# Questions and answers on a minibinder for a VOC family protein from Chloroflexota bacterium

Target, VOC family protein: MAEHGQMGHVEIPADDPERAKRFYGELFGWKFQAPEGYEGYHMFRAGPGEVGGAIGRRGEMARQTMVQYVSVDSIDDVAARVSGLGGEVIVPRTEVPGQGWYGVVRDSEGGEIGLWETTDQAQA
Starting binder, the first parent sequence: SEEAEEKILEIIRKLLELIREARAAAAASGEDEDDGEEIFKGFTLRNLTEALASLFARLRELRQ

A model of the two together, with the target as the first chain:
């Protein structure tokens, strides 16, 4: 069960996904796979913490820049505080049917961060 | 683009199926109280659901 503030999924954009997989695999030992051969979306788990992510083709499966997701207890509570801390809410709390909610905020430095709230996290 | 949207929808469908399978496997083993750290076909439920969330967010961006 992810705790509030715990880093989660990272979306890594690549112009050449095979080159990117070699870079990260050679430097950090990441192993990539996609059930049933997802073309252009290469999932991985990193380290003993089992945090994961995916490499996707820039402008297709992935955005233009890297996006880190962070687990939170309540997207609405985080969103209410973002503007006072120099950020901006880009996407408010939005349902992922049957799985939870996501949101997107811009931090004080202009970067975007994904937020994830699971149905079970309301109790954490 | 519409081509990117179609690819994202295809991956979303595959992830949803994998999530269903992972939950069914967990239920059959009697480990439903697990916090989602069990590995199923190389991924935890957390890995799968957060990847799904990222793709839903991307799909929403493409449709705007």
């Amino acid at each position: 069960m992810a705790e509030h503030g715990q880093m989660g999924h990272v979306e890594i954009p690549a112009d050449d996904p095979e080159r990117a997989k070699r870079f990260y695999g050679e430097l950090f030992g990441w192993k990539f796979q996609a059930p049933e051969g997802y073309e252009g979306y290469h999932m991985f788990r990193a380290g003993p913490g089992e945090v994961g992510g995916a490499i996707g083709r820039r402008g297709e499966m992935a955005r233009q820049t890297m996006v880190q997701y962070v687990s939170v207890d309540s997207i609405d509570d985080v969103a209410a505080r973002v503007s006072g801390l120099g950020g901006e809410v880009i996407v408010p709390r939005t349902e992922v049917p049957g799985q939870g909610w996501y949101g997107v905020v811009r931090d004080s430095e202009g970067g975007e961060i994904g937020l994830w709230e699971t149905t079970d996290q309301a109790q954490a | 683009s519409e081509e990117a949207e179609e690819k994202i929808l295809e991956i979303i469908r595959k992830l949803l199926e994998l999530i269903r399978e992972a939950r069914a496997a967990a239920a059959a083993s009697g480990e439903d109280e697990d916090d989602g750290e069990e590995i199923f076909k190389g991924f935890t439920l957390r890995n799968l659901t957060e990847a799904l969330a990222s793709l839903f967010a991307r799909l929403r961006e493409l449709r705007q």

Every structure and every binding outcome below is a computed prediction; none was measured in a laboratory.

## 1. Position 48, L to K

Q: In the parent sequence, L48 sits on the binder's second helix and only grazes the target's M43. How does L to K at position 48 change affinity for the target?

A: Probably lowers it, and by a wide margin. The model no longer places the binder with any confidence, so there are no new contacts to read. A likely reason is that a charged lysine is a poor substitute for a greasy leucine here. The parent sequence stays as it was.

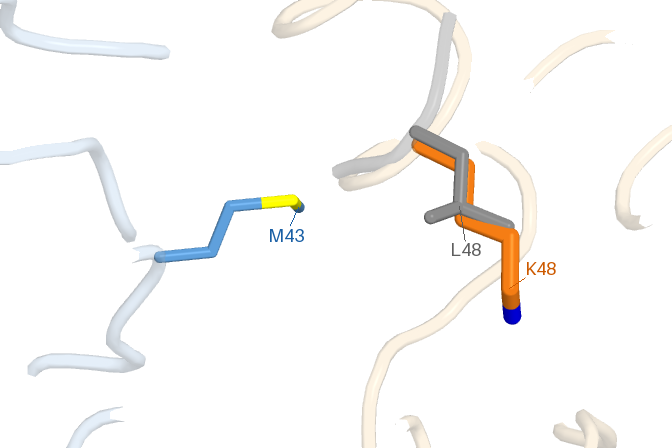
L to K at position 48, old side chain in gray and new one in orange, with the target's M43 in blue. These views use one predicted model apiece and draw its polar contacts as dashes; the discussion ignores those that don't recur across predictions.

## 2. Position 18, L to M

Q: L18, on the binder's first helix, rests against the target's P35. How would L to M at position 18 change the binder's engagement with the target?

A: The prediction is that it leaves engagement unchanged. M18 still rests on P35 and also reaches E36. Both side chains are hydrophobic and similar in size, which probably explains the tie. The parent sequence is kept.

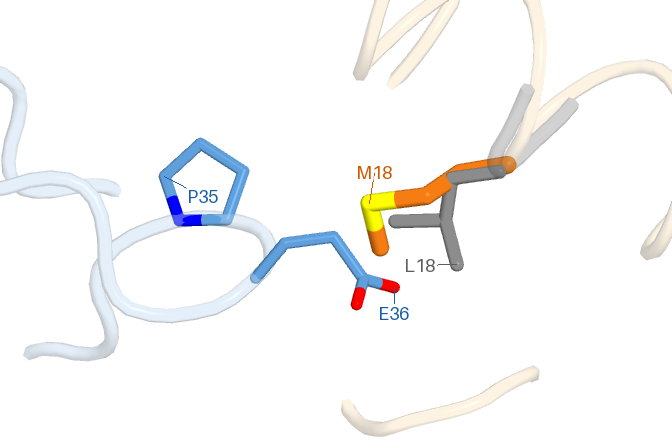
L to M at position 18, with the target's P35 and E36.

## 3. Position 23, R to K

Q: R23, further along the first helix, hydrogen-bonds to the target's Q99. I would appreciate it if you could let me know whether the R to K substitution at position 23 tends to improve or spoil binding to the target.

A: It seems to do neither, as far as the model can tell. K23 holds no lasting contact with the target, so the lost hydrogen bond apparently counts for little in this parent sequence, which carries on unaltered.

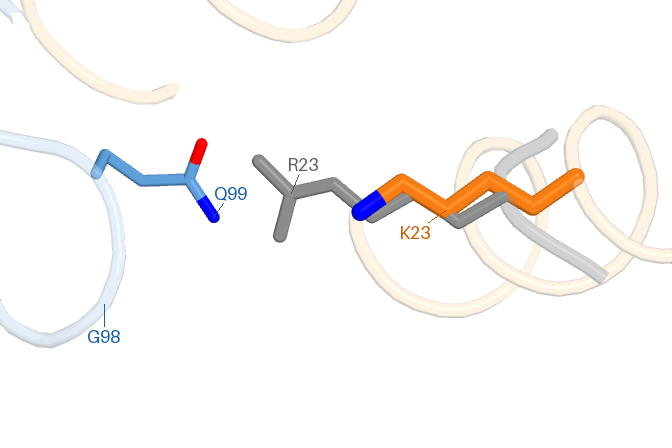
R to K at position 23, with the target's G98 and Q99.

## 4. Position 35, D to Q

Q: D35 lies in the loop between the binder's helices, where its backbone hydrogen-bonds to the backbone of the target's M1. Does D to Q at position 35 strengthen how the binder holds onto the target?

A: No, predicted binding stays roughly where it was. Q35 has no lasting contact with the target. Since the old bond ran through the backbone, the aspartate side chain was probably contributing little. The parent sequence does not change.

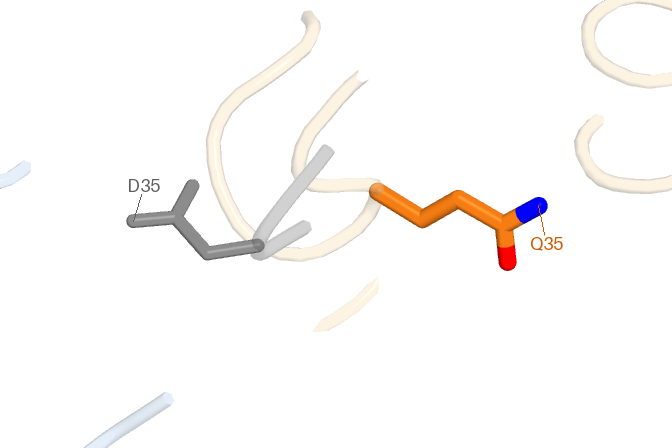
D to Q at position 35, the old binder laid onto the new pose, with no target residue close enough to be drawn.

## 5. Position 46, R to L

Q: R46, on the second helix, lies against the target's A2, and its side chain hydrogen-bonds to the backbone of M7. Tell me whether R to L at position 46 affects how the binder binds the target.

A: It doesn't appear to, by prediction. L46 touches A2, Q6 and G8, and elsewhere the binder's F56 gains contact with Y102. Hydrophobic contact may simply offset the lost hydrogen bond. The parent sequence remains in place.

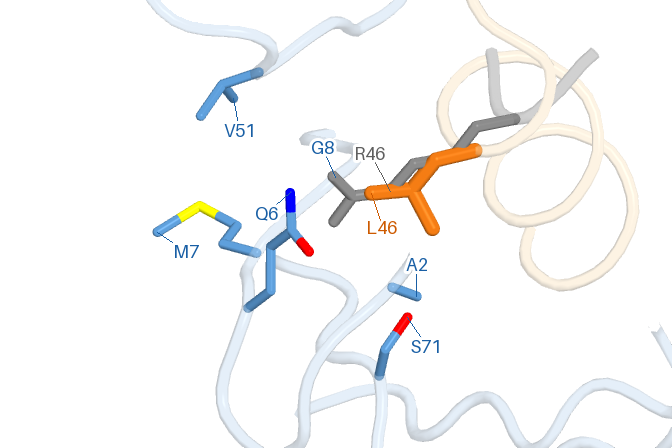
R to L at position 46, with the target's A2, Q6, M7, G8, V51 and S71.

## 6. Position 50, E to Q

Q: The binder's E50, on the second helix, hydrogen-bonds to the backbone of the target's H9 and to S71, and lies against H9 and W116. Predict the direction in which E to Q at position 50 shifts affinity for the target.

A: Upward; affinity likely rises. Q50 hydrogen-bonds to the backbones of Q6, G8 and H9, keeps S71, and touches G8, H9, Y69 and V70. Elsewhere, L15 reaches M43 and R46 forms a salt bridge with E3, while I19, A51 and F56 each lose a contact. A neutral amide can both give and take hydrogen bonds, which probably suits this stretch of exposed backbone. This variant becomes the new parent sequence.

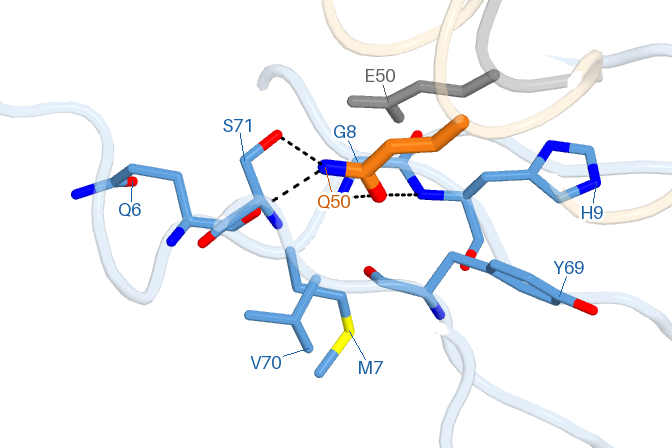
E to Q at position 50, with the target's Q6, M7, G8, H9, Y69, V70 and S71.

## 7. Position 11, I to D

Q: I11, on the first helix, nestles against the target's Y38 and Y41. How does I to D at position 11 change affinity for the target?

A: Probably lowers it. D11 lies near E39 and M61 instead, and L15 loses M43, despite small gains at S54 and R58. The likely trouble is a negative charge replacing a hydrophobic side chain, close to the target's own acidic E39. The parent sequence, with Q50, stands.

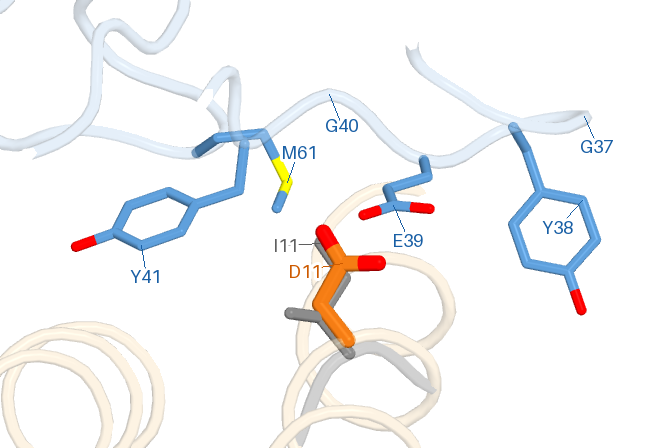
I to D at position 11, with the target's G37, Y38, E39, G40, Y41 and M61.

## 8. Position 47, N to E

Q: N47, on the second helix, hydrogen-bonds through its side chain to the backbones of the target's G8 and E50, and lies against R45. How would N to E at position 47 change the binder's engagement with the target?

A: It weakens engagement greatly, according to the model, which finds no pose it trusts. The added negative charge may sit badly near the target's E50, though R45 is also close and there are no new contacts to settle the matter. The parent sequence holds.

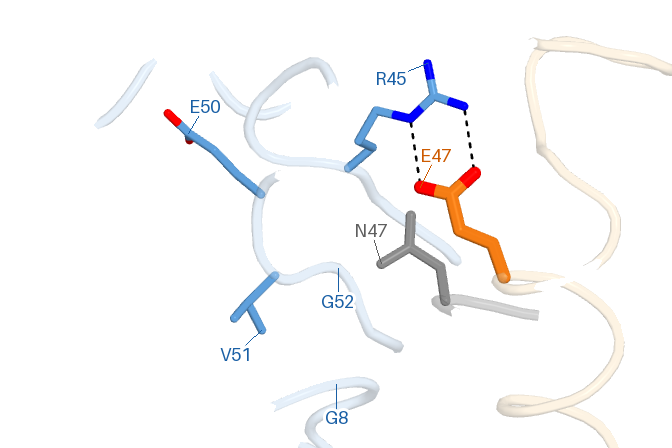
N to E at position 47, with the target's G8, R45, E50, V51 and G52.

## 9. Position 41, K to E

Q: K41, in the loop before the second helix, just brushes the target's Q33. I would appreciate it if you could let me know whether the K to E substitution at position 41 tends to improve or spoil binding to the target.

A: It tends to improve it, the model predicts. E41 itself makes only faint contact with Q33 and R45. Elsewhere, R23 hydrogen-bonds to T118 and the backbone of Q99, and E33 pairs with M1 backbone to backbone; K7 loses its salt bridge with E60, and L15 and L16 each lose a contact. A negative charge near R45 may help, but the contacts don't fully explain the gain. This variant is the next parent sequence.

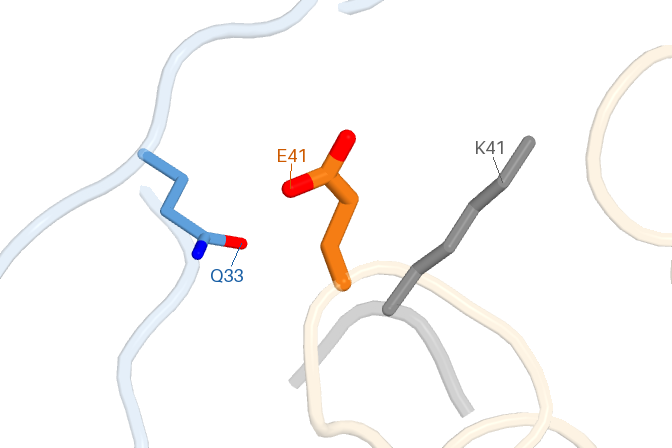
K to E at position 41, with the target's Q33.

## 10. Position 11, I to D, in the newer parent

Q: I11 still rests on the target's Y38 and Y41, now in a parent sequence carrying E41 and Q50. Does I to D at position 11 strengthen how the binder holds onto the target?

A: No, predicted binding gets much weaker. D11 again ends up near E39 and M61. L15 loses Y38 and R23 loses its hydrogen bonds to T118 and the backbone of Q99, while K7, L16 and D35 gain contacts. As before, a charged side chain probably fits this aromatic patch poorly. The parent sequence is retained.

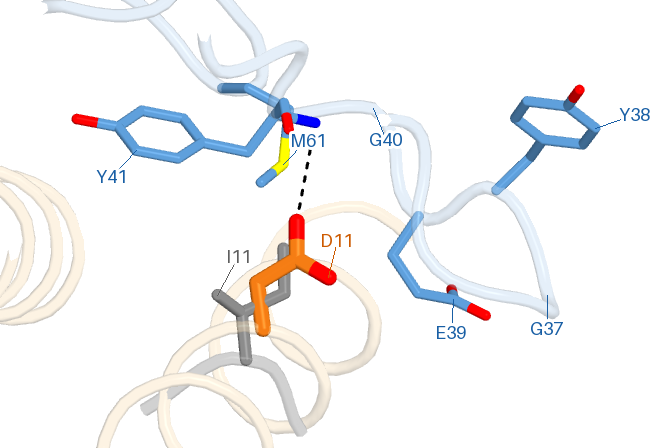
I to D at position 11 in the newer parent, with the target's G37, Y38, E39, G40, Y41 and M61.

## 11. Position 15, L to V

Q: L15, one helical turn on from I11, lies against the target's Y38. Tell me whether L to V at position 15 affects how the binder binds the target.

A: It seems to: predicted binding weakens. V15 has no lasting contact with the target, probably because valine is shorter than leucine. R23 also loses its hydrogen bonds to T118 and the backbone of Q99, and K14 loses G37, while K7, L16 and L52 gain contacts. The parent sequence is unchanged.

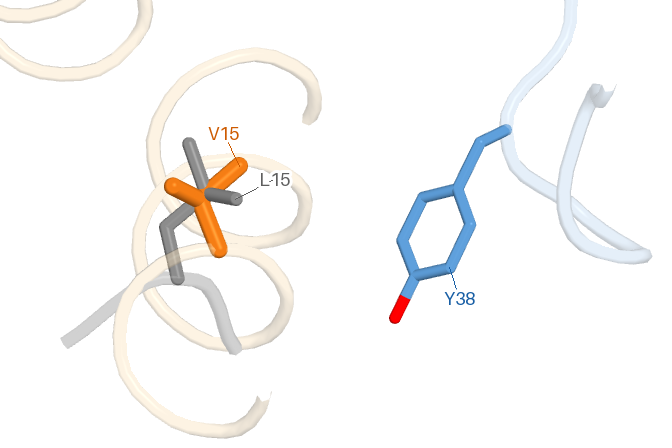
L to V at position 15, with the target's Y38.

## 12. Position 56, F to Y

Q: F56, on the second helix, lies against the target's V96 and Y102. Predict the direction in which F to Y at position 56 shifts affinity for the target.

A: Neither direction; affinity is likely unchanged. Y56 touches the same two residues. Both side chains are aromatic, and the added hydroxyl makes no hydrogen bond to the target in the model. The parent sequence continues.

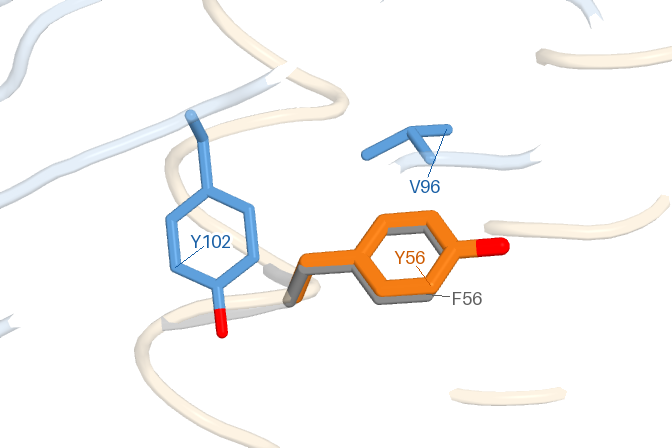
F to Y at position 56, with the target's V96 and Y102.

## 13. Position 50, Q to M

Q: Q50 hydrogen-bonds to S71 and to the backbones of the target's Q6, G8 and H9, and touches G8, Y69 and V70. How does Q to M at position 50 change affinity for the target?

A: Probably lowers it. M50 touches G8, H9, Y69, V70 and W116 but makes no hydrogen bonds, since its side chain is nonpolar. That loss is the likely cause, although R23 and E33 also lose hydrogen bonds elsewhere. The parent sequence keeps Q50.

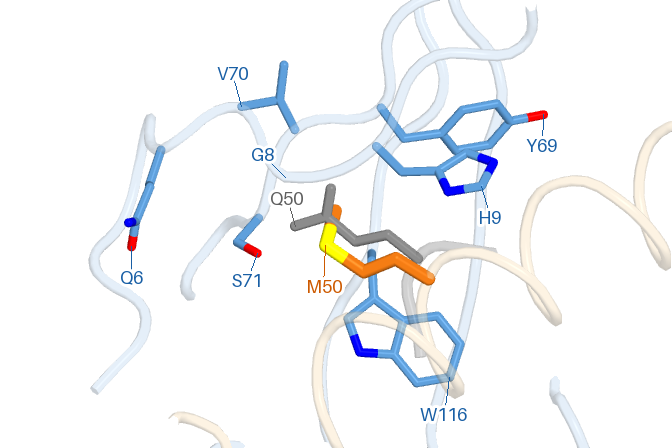
Q to M at position 50, with the target's Q6, G8, H9, Y69, V70, S71 and W116.

## 14. Position 50, Q to E

Q: Here the same Q50, with the same contacts, returns to the residue found in the starting binder. How would Q to E at position 50 change the binder's engagement with the target?

A: It weakens engagement, by prediction. E50 keeps only H9, through contact and a hydrogen bond to its backbone. R23 and E33 lose hydrogen bonds too, while E38 gains a salt bridge with R45. The charged acid probably satisfies this backbone less well than the neutral amide. Q50 stays in the parent sequence.

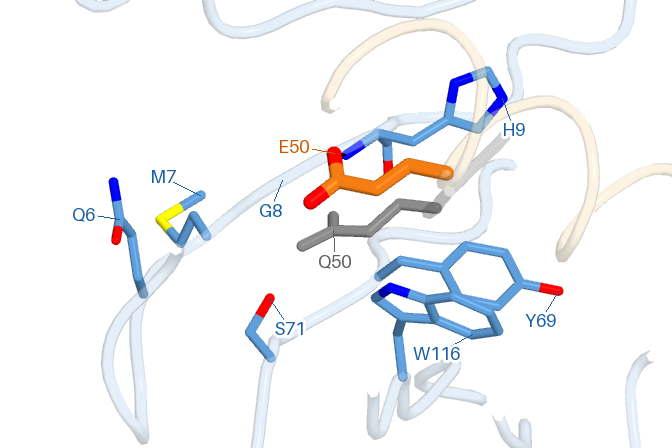
Q to E at position 50, with the target's Q6, M7, G8, H9, Y69, S71 and W116.

## 15. Position 54, S to A

Q: S54, on the second helix, hydrogen-bonds to the target's H9 and Y41 and lies against Y69. I would appreciate it if you could let me know whether the S to A substitution at position 54 tends to improve or spoil binding to the target.

A: It seems to do neither, in the model's estimate. A54 keeps Y69 but, lacking a hydroxyl, loses both hydrogen bonds, which apparently carry little weight. The parent sequence stays.

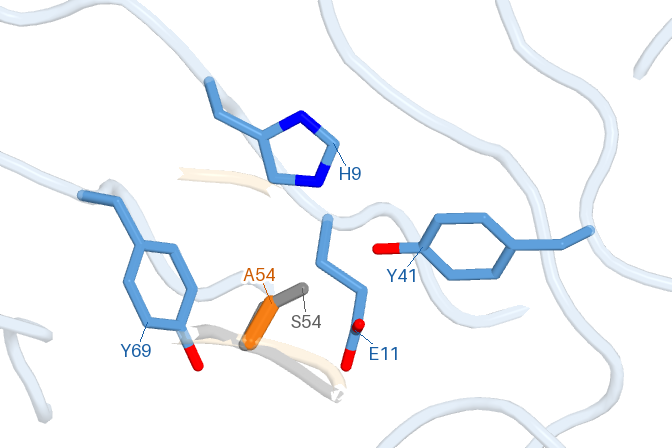
S to A at position 54, with the target's H9, E11, Y41 and Y69.

## 16. Position 58, R to V

Q: R58, late in the second helix, hydrogen-bonds to the backbones of the target's G59 and E60 and touches G59, M61 and A62. Does R to V at position 58 strengthen how the binder holds onto the target?

A: Yes, it strengthens predicted binding. V58 touches M61, A62 and R63. S54 switches its hydrogen bonding from H9 and Y41 to E11, and R46 loses a salt bridge with the target's E50. A hydrophobic side chain probably suits M61 and A62, and removes a positive charge near R63. This variant becomes the parent sequence.

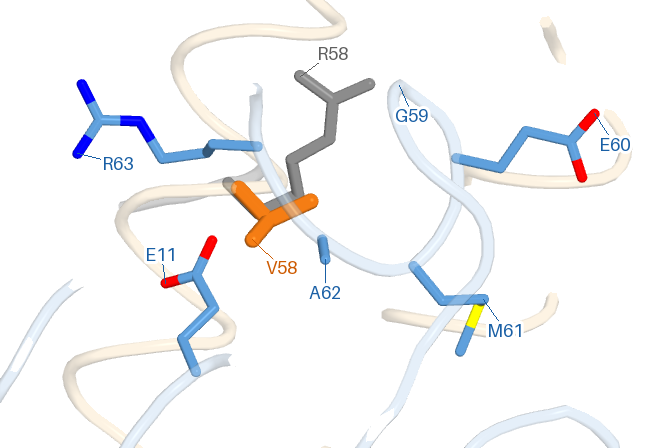
R to V at position 58, with the target's E11, G59, E60, M61, A62 and R63.

## 17. Position 56, F to Y, in the newer parent

Q: F56 still lies against the target's V96 and Y102, now alongside V58. Tell me whether F to Y at position 56 affects how the binder binds the target.

A: It doesn't appear to, by prediction. Y56 keeps both contacts, and the aromatic ring again seems to be what matters. The parent sequence is left as it is.

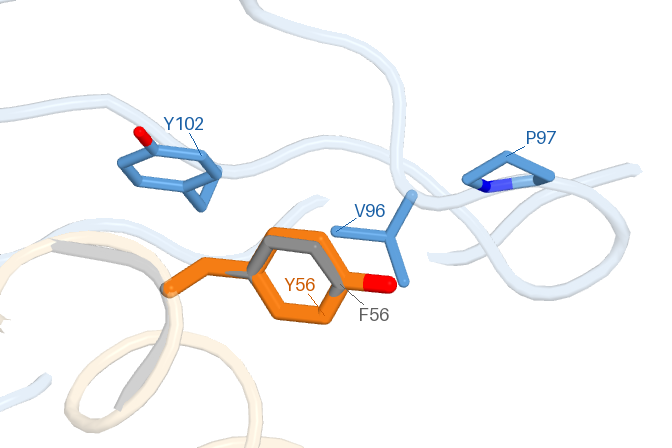
F to Y at position 56 in the newer parent, with the target's V96, P97 and Y102.

## The best design and what this target wants

The best design is the parent sequence carrying Q50, E41 and V58, and its predicted binding is far better than the starting binder's.

Final binder: SEEAEEKILEIIRKLLELIREARAAAAASGEDEDDGEEIFEGFTLRNLTQALASLFAVLRELRQ

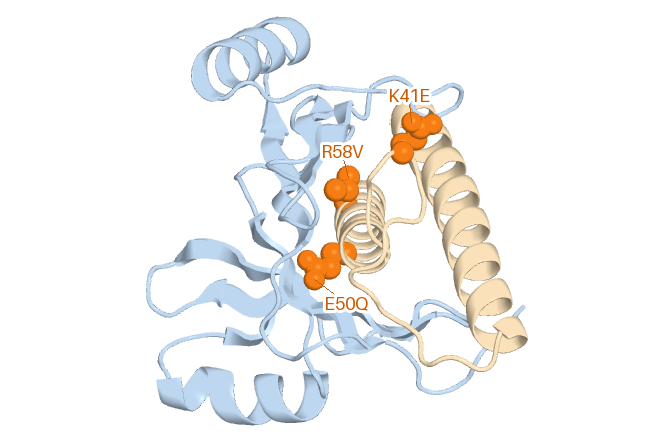
The whole final complex, target in pale blue and binder in pale orange, with the side chains that differ from the start as orange spheres.

The predictions favor a binder that meets this target with hydrophobic side chains on its first helix and a mix of polar and hydrophobic ones on its second. On the first helix, positions 11 and 15 face Y38, with Y41 also beside position 11. Isoleucine and leucine are favored there; aspartate at 11 and the shorter valine at 15 are not. Position 18 accepts either leucine or methionine.

On the second helix, position 50 is the most thoroughly tested. A neutral, hydrogen-bonding glutamine is favored beside the backbones of Q6, G8 and H9, over both glutamate and methionine. Asparagine is favored over glutamate at 47, and leucine over lysine at 48, though neither losing variant gave a pose that could explain why. Valine is favored over arginine at 58, next to M61, A62 and R63. Position 56 wants an aromatic ring, and phenylalanine and tyrosine serve about equally.

In the loop, glutamate is favored over lysine at 41, for reasons the contacts leave partly open. Positions 23, 35, 46 and 54 tolerated the single changes tried, but 23, 35 and 46 were tested only in the starting binder, and R23 gains hydrogen bonds in the final design. What the predictions advise against most clearly is placing a charge where the binder needs a hydrophobic contact, or giving up the hydrogen bonds at position 50.